The starting design is an 85-residue minibinder of three helices, set against a largely helical face of a glutathione transferase from a flowering plant (Mesangiospermae).

Target sequence: MHKPELLGGGSLEQFAMVDVWLEVEAHQHHPAAGAIVMQCLITPLIGGERDQAVIDENADKLRAMFEIYEARLSRSKYLAGDFVSAADLSHFPLMRYYATMVEALPHVRAWCEDLAARPAARKVAELMPLDFWLSKKDEQ

Starting binder: MTYQEMVAENFGYFDDVMPSGLTDEEKFAKLLKFIAKELKKAKKKFSKAADDKSGADTFYHFEGLAALGLLQAVVTVAEDEAKAN

Predicted structure:
Amino acid sequence: MHKPELLGGGSLEQFAMVDVWLEVEAHQHHPAAGAIVMQCLITPLIGGERDQAVIDENADKLRAMFEIYEARLSRSKYLAGDFVSAADLSHFPLMRYYATMVEALPHVRAWCEDLAARPAARKVAELMPLDFWLSKKDEQ
Amino acid sequence: MTYQEMVAENFGYFDDVMPSGLTDEEKFAKLLKFIAKELKKAKKKFSKAADDKSGADTFYHFEGLAALGLLQAVVTVAEDEAKAN
């Protein structure tokens, strides 16, 4: 006999995995992507000159992070498991700003495409219509 | 405050002020209506900060739009999951 309440059905383990990947987003993804948005979108919007050294540094951080994501997503449909969770959705606001960066990473690219096709992602995209600025500049 | 902490804080406070007896669908509908109202405010603040050429304020309000957009996405997915059950 096993203890169903200790196994909580996969929900307890799933909750822990969601927490792990939410921490990765908060400490790895958001600071790096946010710094790029600040330089590539916000600074030019208010008439300033972007700092290319800051952009390059944070792009390198995102690339290193995405290598880790690629390995994880080769073994799991979504970050926390074979189910979509807040850990995936927390990337919605900023994920459009690095789309060309992930083109060479097949599992990250598929993950981004899957998420972007969701109605919730389209609502976020409509809210934040500034995405062309960053992605076109970073391709060059 | 992290982006995720901002989302969690807003979500928790709304839950505390909900009328008792609401179905999950009714709660999600009220949350989505609240989020839409806050998005209107955040867009205005973003535009004003950009017009004022305040980089720090503009980025702050951009992060607010990002947080509200994420909240909208989370609630929408939660609503879809509740309907599937």
């Amino acid at each position: 006999m096993h203890k169903p309440e200790l196994l909580g059905g996969g929900s307890l383990e799933q909750f822990a995995m969601v927490d792990v990947w939410l921490e990765v987003e908060a400490h790895q993804h958001h600071p790096a992507a946010g710094a790029i948005v600040m330089q590539c979108l916000i600074t030019p919007l208010i008439g300033g000159e972007r700092d290319q050294a800051v952009i390059d540094e944070n792009a390198d951080k995102l690339r290193a992070m995405f290598e880790i994501y690629e390995a994880r997503l080769s073994r799991s449909k979504y970050l926390a498991g074979d189910f979509v969770s807040a850990a995936d959705l927390s990337h919605f606001p900023l994920m459009r700003y690095y789309a060309t960066m992930v083109e060479a990473l097949p599992h990250v690219r598929a993950w981004c495409e899957d998420l972007a096709a969701r109605p919730a992602a389209r609502k976020v995209a409509e809210l934040m219509p500034l995405d062309f600025w960053l992605s076109k500049k970073d391709e060059q | 405050m992290t982006y995720q902490e901002m989302v969690a804080e807003n979500f928790g406070y709304f839950d505390d002020v909900m009328p008792s007896g609401l179905t999950d669908e009714e709660k999600f509908a009220k949350l989505l209506k609240f989020i839409a109202k806050e998005l209107k405010k955040a867009k205005k603040k973003f535009s004003k900060a950009a017009d004022d050429k305040s980089g720090a304020d503009t980025f702050y309000h951009f992060e607010g739009l990002a947080a509200l957009g994420l909240l909208q996405a989370v609630v929408t997915v939660a609503e879809d999951e509740a309907k599937a059950n």

All structures and binding effects described here are computed, not measured.

Helix 3 supplies most of the interface. Its F59 lies against target G34, M38 and I42, while F62 sits among target V37, L41, I42, L94, Y97 and M128. Further along, E63 hydrogen bonds to target H30, and A66, L70, A73 and V77 cover target L89, S90, F92 and P93. From helix 1, Y3 meets target H30, and from helix 2, F46 and A50 meet target L45.

Step 1 combines A50->G and A73->L, and predicted affinity decreases sharply. The two alanines rested on target L45 and F92, respectively, but the variant cannot be placed reliably. Glycine may loosen helix 2, or leucine may fit poorly on helix 3, and the pair does not separate these possibilities. The start remains the working design.

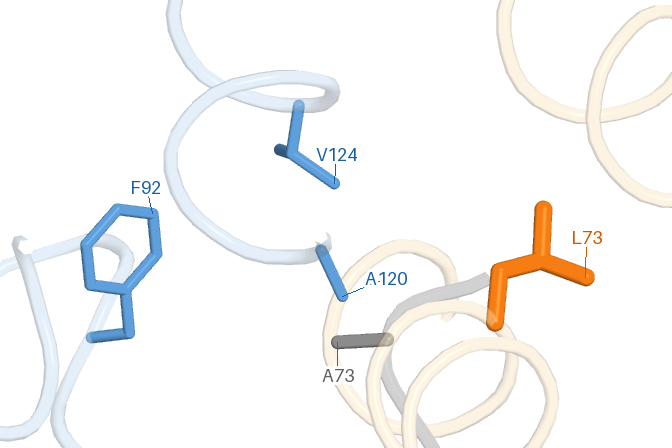
Binder A73->L with target F92, A120 and V124, showing the old side chain in gray, the new one in orange and target residues in blue. Each close-up shows one of several predicted models, with close polar atoms joined by dashes; some don't hold up in repeat predictions, and the text doesn't count them.

In step 2, D80->E increases predicted affinity. Neither acid makes a lasting target contact from this position late in helix 3, so the contacts do not explain the gain. Glutamate generally suits a helix better than aspartate, which may contribute. E80 joins the working design.

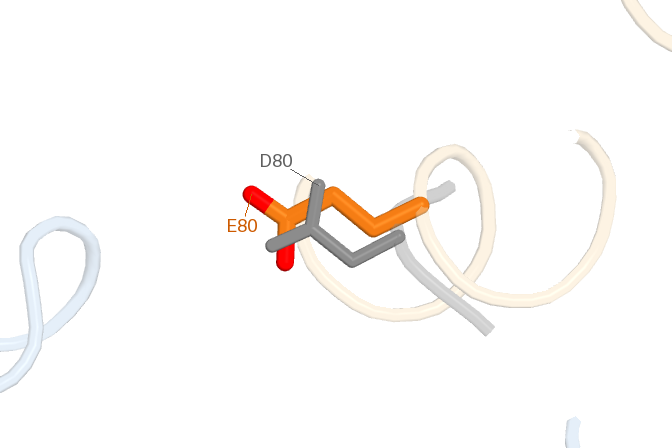
Binder D80->E, with no target residue near enough to draw.

Step 3, A56->D, is predicted to be very harmful. The helix 3 alanine had no consistent partner, whereas aspartate grazes target M38, and binder A50 loses its contact with target L45. A charge that needs water around it is probably costly beside this nonpolar patch. A56 stays.

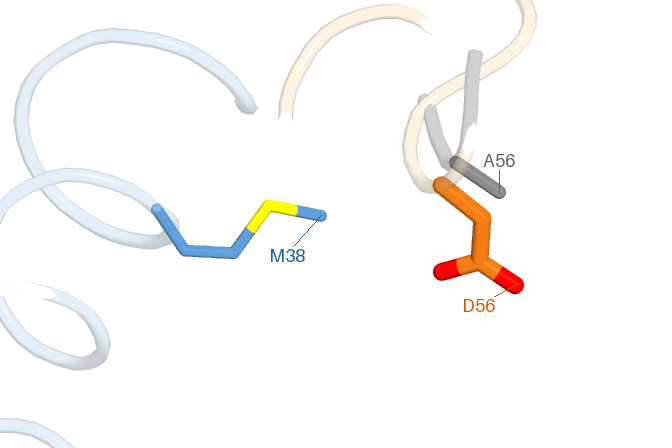
Binder A56->D beside target M38.

P19->N, in step 4, is predicted to be helpful. Neither residue holds onto the target from this helix 1 site, although binder E81 gains a contact with target P4. The benefit may be indirect, since replacing proline gives the helix a backbone hydrogen bond donor. N19 is carried forward.

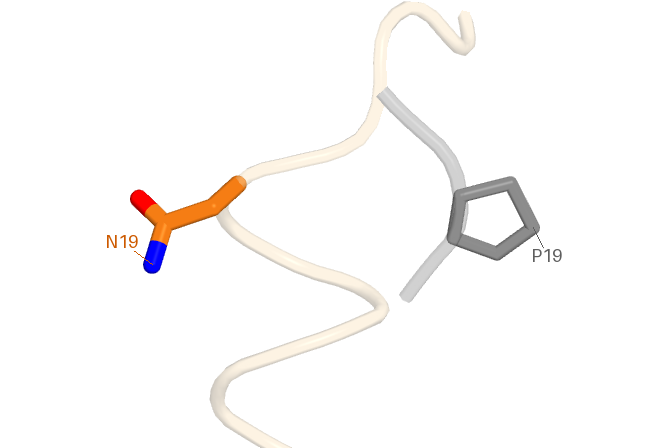
Binder P19->N, with the old binder laid onto the new pose and no target residue close enough to show.

Step 5 makes E81->I, and predicted affinity falls steeply. The glutamate, late in helix 3, lay against target P4 and hydrogen bonded to the backbone of target E5, despite that residue's like charge. With isoleucine, the binder has no dependable placement. Losing a polar side chain here apparently costs more than relieving the repulsion returns, and E81 is retained.

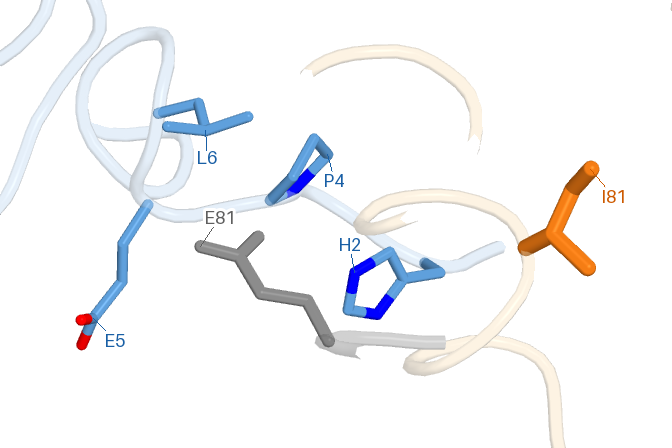
Binder E81->I laid onto the earlier pose, with target H2, P4, E5 and L6.

In step 6, T58->M leaves predicted affinity about the same. Threonine on helix 3 touched target I42, and the longer methionine also reaches target L45 and I46. Meanwhile, binder F46 and A50 lose target L45, and binder F62 loses target I42. Methionine seems to take over surface that its neighbors already covered, for no net benefit. The working design keeps T58.

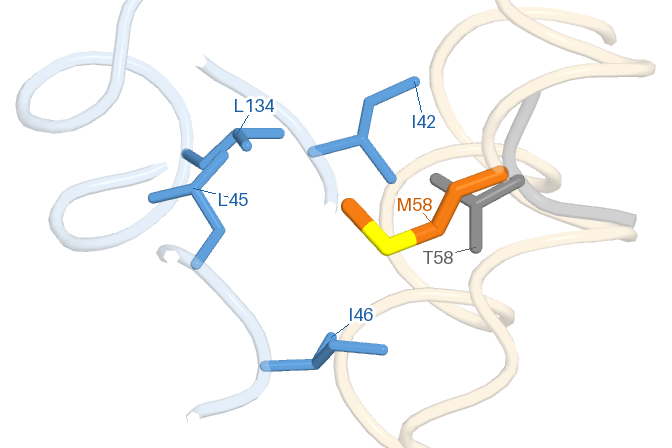
Binder T58->M with target I42, L45, I46 and L134.

Step 7 introduces L39->A, and predicted affinity increases. The helix 2 leucine pressed against target L127, which alanine only brushes. Elsewhere, binder Y3 picks up target H30 and binder T76 picks up target A120 and K123, while binder E81 leaves target P4. A smaller side chain may let the surrounding helices settle more favorably. A39 is adopted.

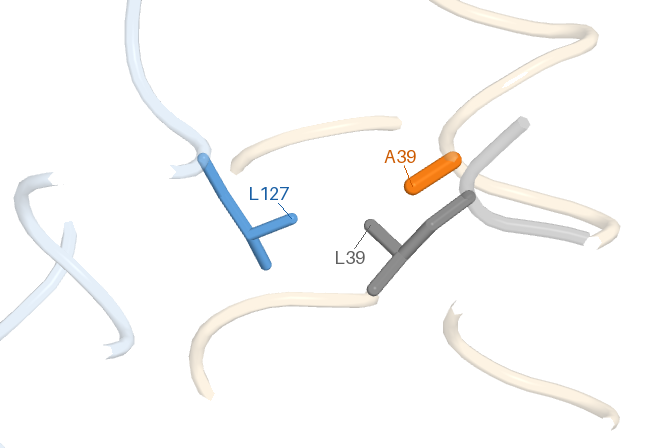
Binder L39->A beside target L127.

With F59->H in step 8, predicted affinity decreases greatly. Phenylalanine covered target G34, M38 and I42, but histidine finds no stable partner. The binder shifts, and its A50, F62 and L65 lose target L45, Y97 and M128, respectively. Target G34 has no side chain, so it plausibly leaves a nonpolar hollow that a phenyl ring fills better than a smaller, polar ring. F59 remains.

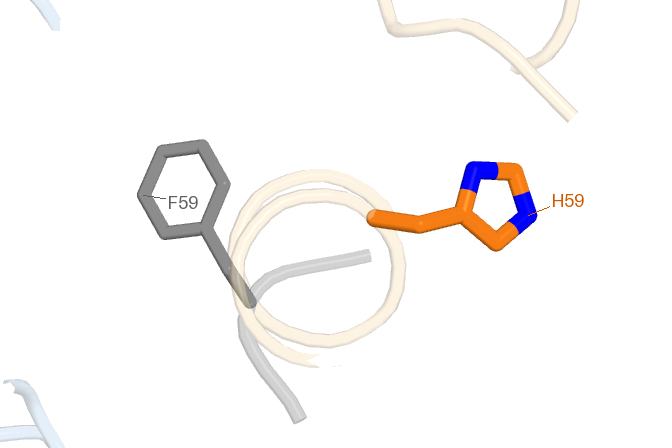
Binder F59->H, with the old binder laid onto the new pose and no target residue within drawing range.

Step 9, A73->Y, is predicted to be harmless but brings no gain. Tyrosine keeps alanine's contacts with target L89 and F92, adds target R118, A120, A121 and V124, and hydrogen bonds to the backbone of target L115. Binder Q4 and Q72 also gain contacts, but binder E63, L65 and T76 lose packing against target H30, M128 and K123, respectively. There is evidently room for a large ring, though the accompanying adjustments may cancel its value. A73 stays.

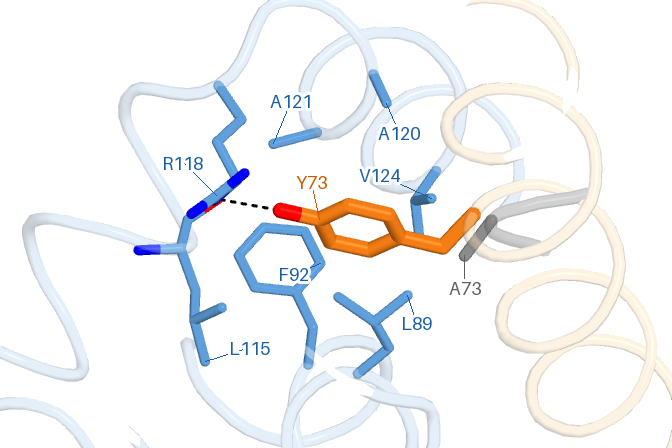
Binder A73->Y among target L89, F92, L115, R118, A120, A121 and V124.

Step 10 pairs N19->Q with S54->M and is predicted to be very harmful. Binder N19 had only a glancing contact with target H2, as did the loop residue S54 with target I46. The variant has no trustworthy pose, and such light contacts neither explain the loss nor show which edit causes it. Both are dropped.

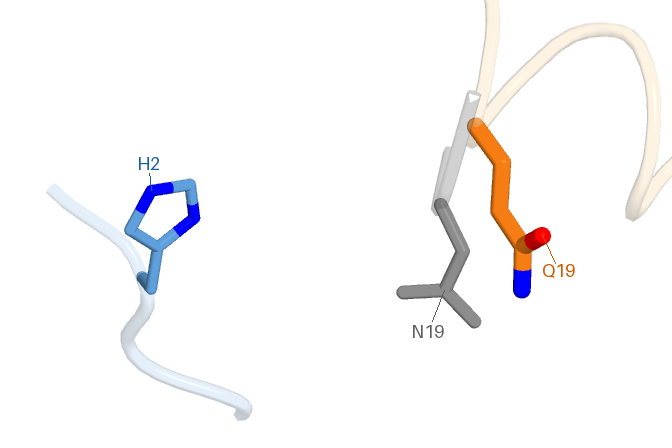
Binder N19->Q near target H2.

In step 11, F46->V and G69->W together produce a large decrease in predicted affinity. F46 on helix 2 bridged target L45 and P129, while G69 on helix 3 lay just within reach of target P93, V124 and L127. The variant's placement is uncertain. Valine may be too short to bridge the gap, and tryptophan may be too bulky where the helix runs close to the target. Neither edit is kept.

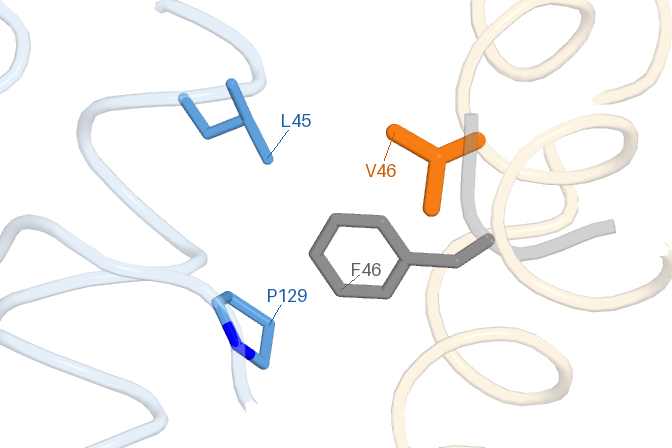
Binder F46->V laid onto the earlier pose, with target L45 and P129.

Step 12 reverses a charge with K53->E, and predicted affinity drops sharply. This loop lysine leaned on target I46, and with glutamate no reliable complex emerges. Lysine's longer hydrocarbon stem may suit the isoleucine better, although that contact does not reveal what part the charge plays. K53 is retained.

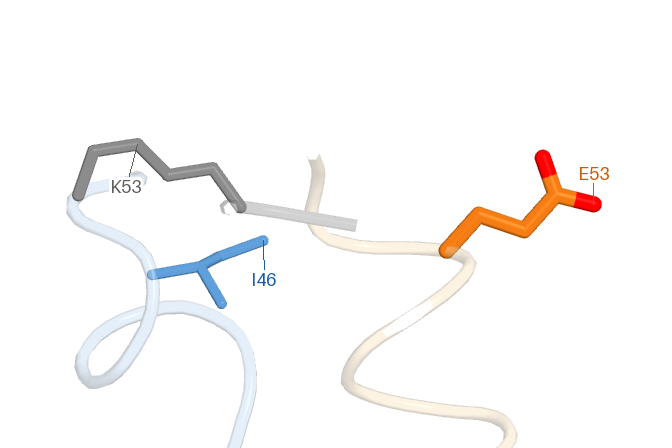
Binder K53->E laid onto the earlier pose, with target I46.

Y3->R and E81->M, combined in step 13, are predicted to be strongly harmful. Binder Y3 rested on target H30, and binder E81 by now only skimmed target E5. The new contacts cannot be read with confidence. The result agrees with step 5 in disfavoring a nonpolar residue at position 81, but losing the aromatic ring could matter as much. The working design is unchanged.

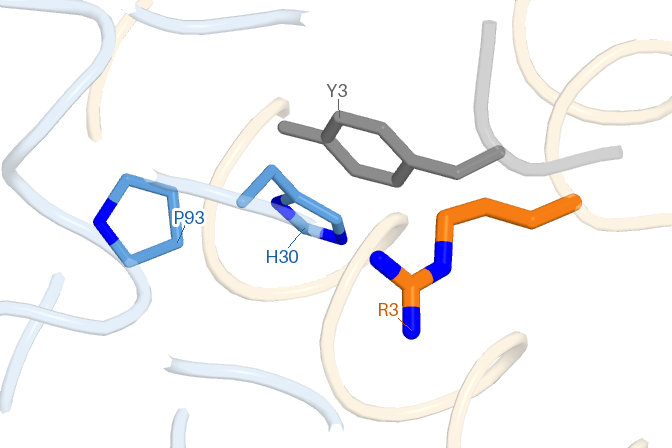
Binder Y3->R laid onto the earlier pose, with target H30 and P93.

Step 14 makes F59->Q and G69->L, and predicted affinity decreases markedly. Of phenylalanine's partners, target G34, M38 and I42, glutamine keeps only M38. Leucine makes fuller contact than glycine with target V124 and L127 and adds M128, and binder K53 gains a hydrogen bond to the backbone of target L45. However, binder Y3, F62 and T76 lose target H30, Y97 and K123, respectively. Polarity at position 59, bulk at position 69 or both may be responsible, and the pair is discarded.

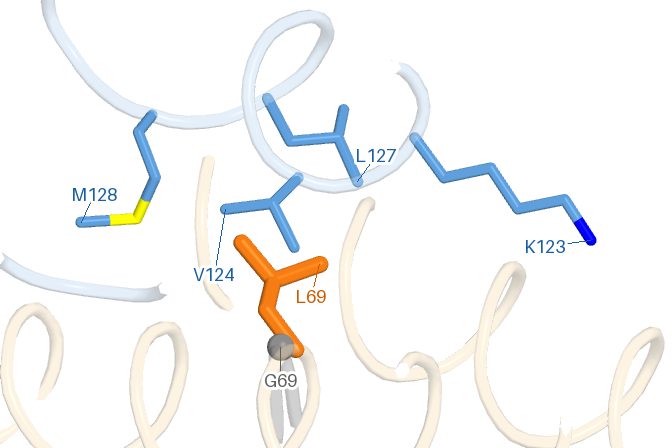
Binder G69->L with target K123, V124, L127 and M128.

In step 15, F11->N and L32->N together increase predicted affinity. These positions, on helices 1 and 2, have no persistent target contact before or after, and binder E63 loses its packing against target H30. The contacts therefore offer no explanation. An adjustment within the binder is possible, but neither edit can be credited alone. Both enter the working design.

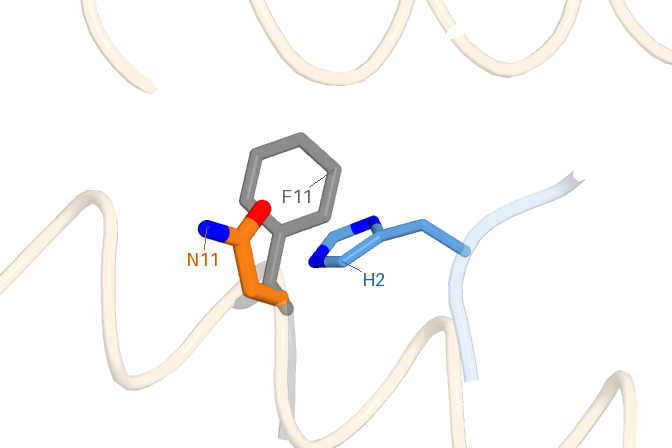
Binder F11->N with target H2.

Step 16, I35->V, is predicted to be neutral. Isoleucine on helix 2 sat against target L127, and valine, one carbon smaller, scarcely reaches it. This particular contact seems to contribute little. The working design keeps I35.

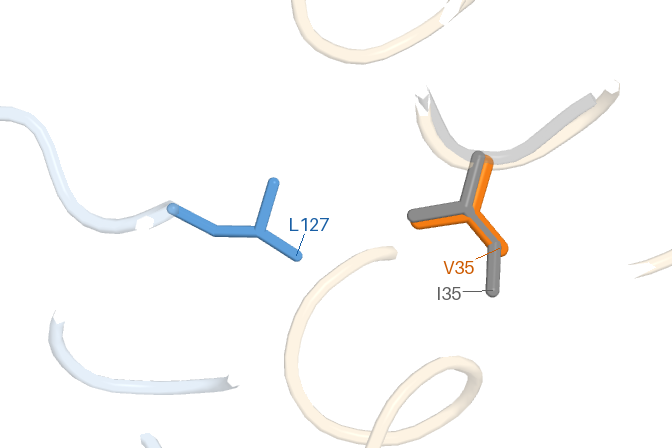
Binder I35->V beside target L127.

Step 17 combines A39->M with F62->Y, and predicted affinity decreases greatly. Methionine engages target L127 and M128, where alanine only brushed L127. Phenylalanine touched target V37, L41, L94, Y97, M128 and P129, but tyrosine retains only V37. Binder F46 also loses target P129, binder K43 moves its hydrogen bond from the backbone of target E126 to that of L127, and binder E80 gains target P119. The largely nonpolar pocket may not accommodate a hydroxyl, though renewed bulk at position 39 could also contribute, in line with step 7. Neither edit is adopted.

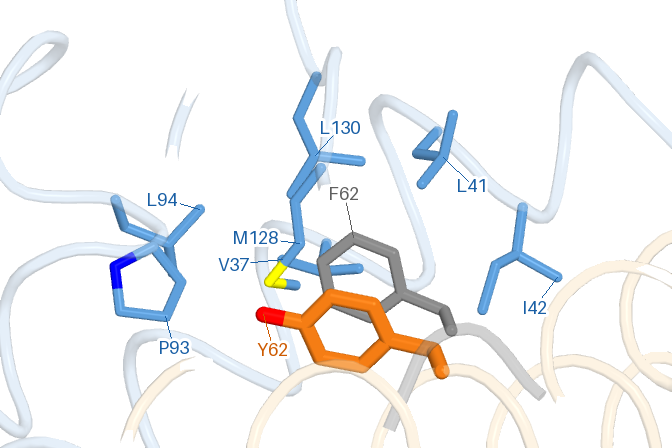
Binder F62->Y with target V37, L41, I42, P93, L94, M128 and L130.

The best design overall is the one from step 15, carrying F11->N, P19->N, L32->N, L39->A and D80->E. Its predicted affinity is far higher than that of the start, and its interface is modelled with confidence.

Final binder: MTYQEMVAENNGYFDDVMNSGLTDEEKFAKLNKFIAKEAKKAKKKFSKAADDKSGADTFYHFEGLAALGLLQAVVTVAEEEAKAN

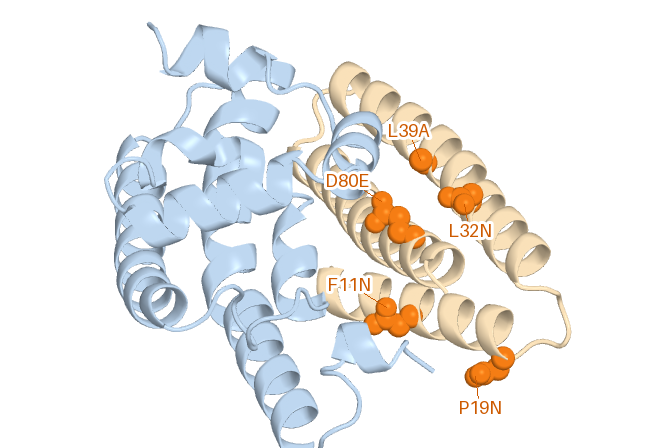
The whole final complex, with the target in pale blue, the binder in pale orange and side chains that differ from the start as orange spheres.

Against this target, the predictions favor a nonpolar face on helix 3, led by phenylalanines at binder positions 59 and 62. The first covers target G34 and M38, and the second fills the pocket around target V37, L41, L94, Y97 and M128. Binder A66, L70, A73 and V77 extend this face across the target's L89 to P93 stretch. Around it, the favored design keeps aromatic F46 and small A50 on target L45, Y3 and the hydrogen bonding E63 at target H30, lysine at position 53 and glutamate at position 81. Alanine is preferred to leucine at binder position 39. Away from the main contacts, the predictions favor E80, N19 and the pair N11 and N32.

They argue against polar replacements for the two central phenylalanines, acids at binder positions 53 and 56, a nonpolar residue at 81 and bulk at 69, although the evidence at 62 and 69 comes only from paired edits. Larger side chains at 58 and 73 touch more of the target without improving predicted affinity, so a new contact should be weighed against those it displaces.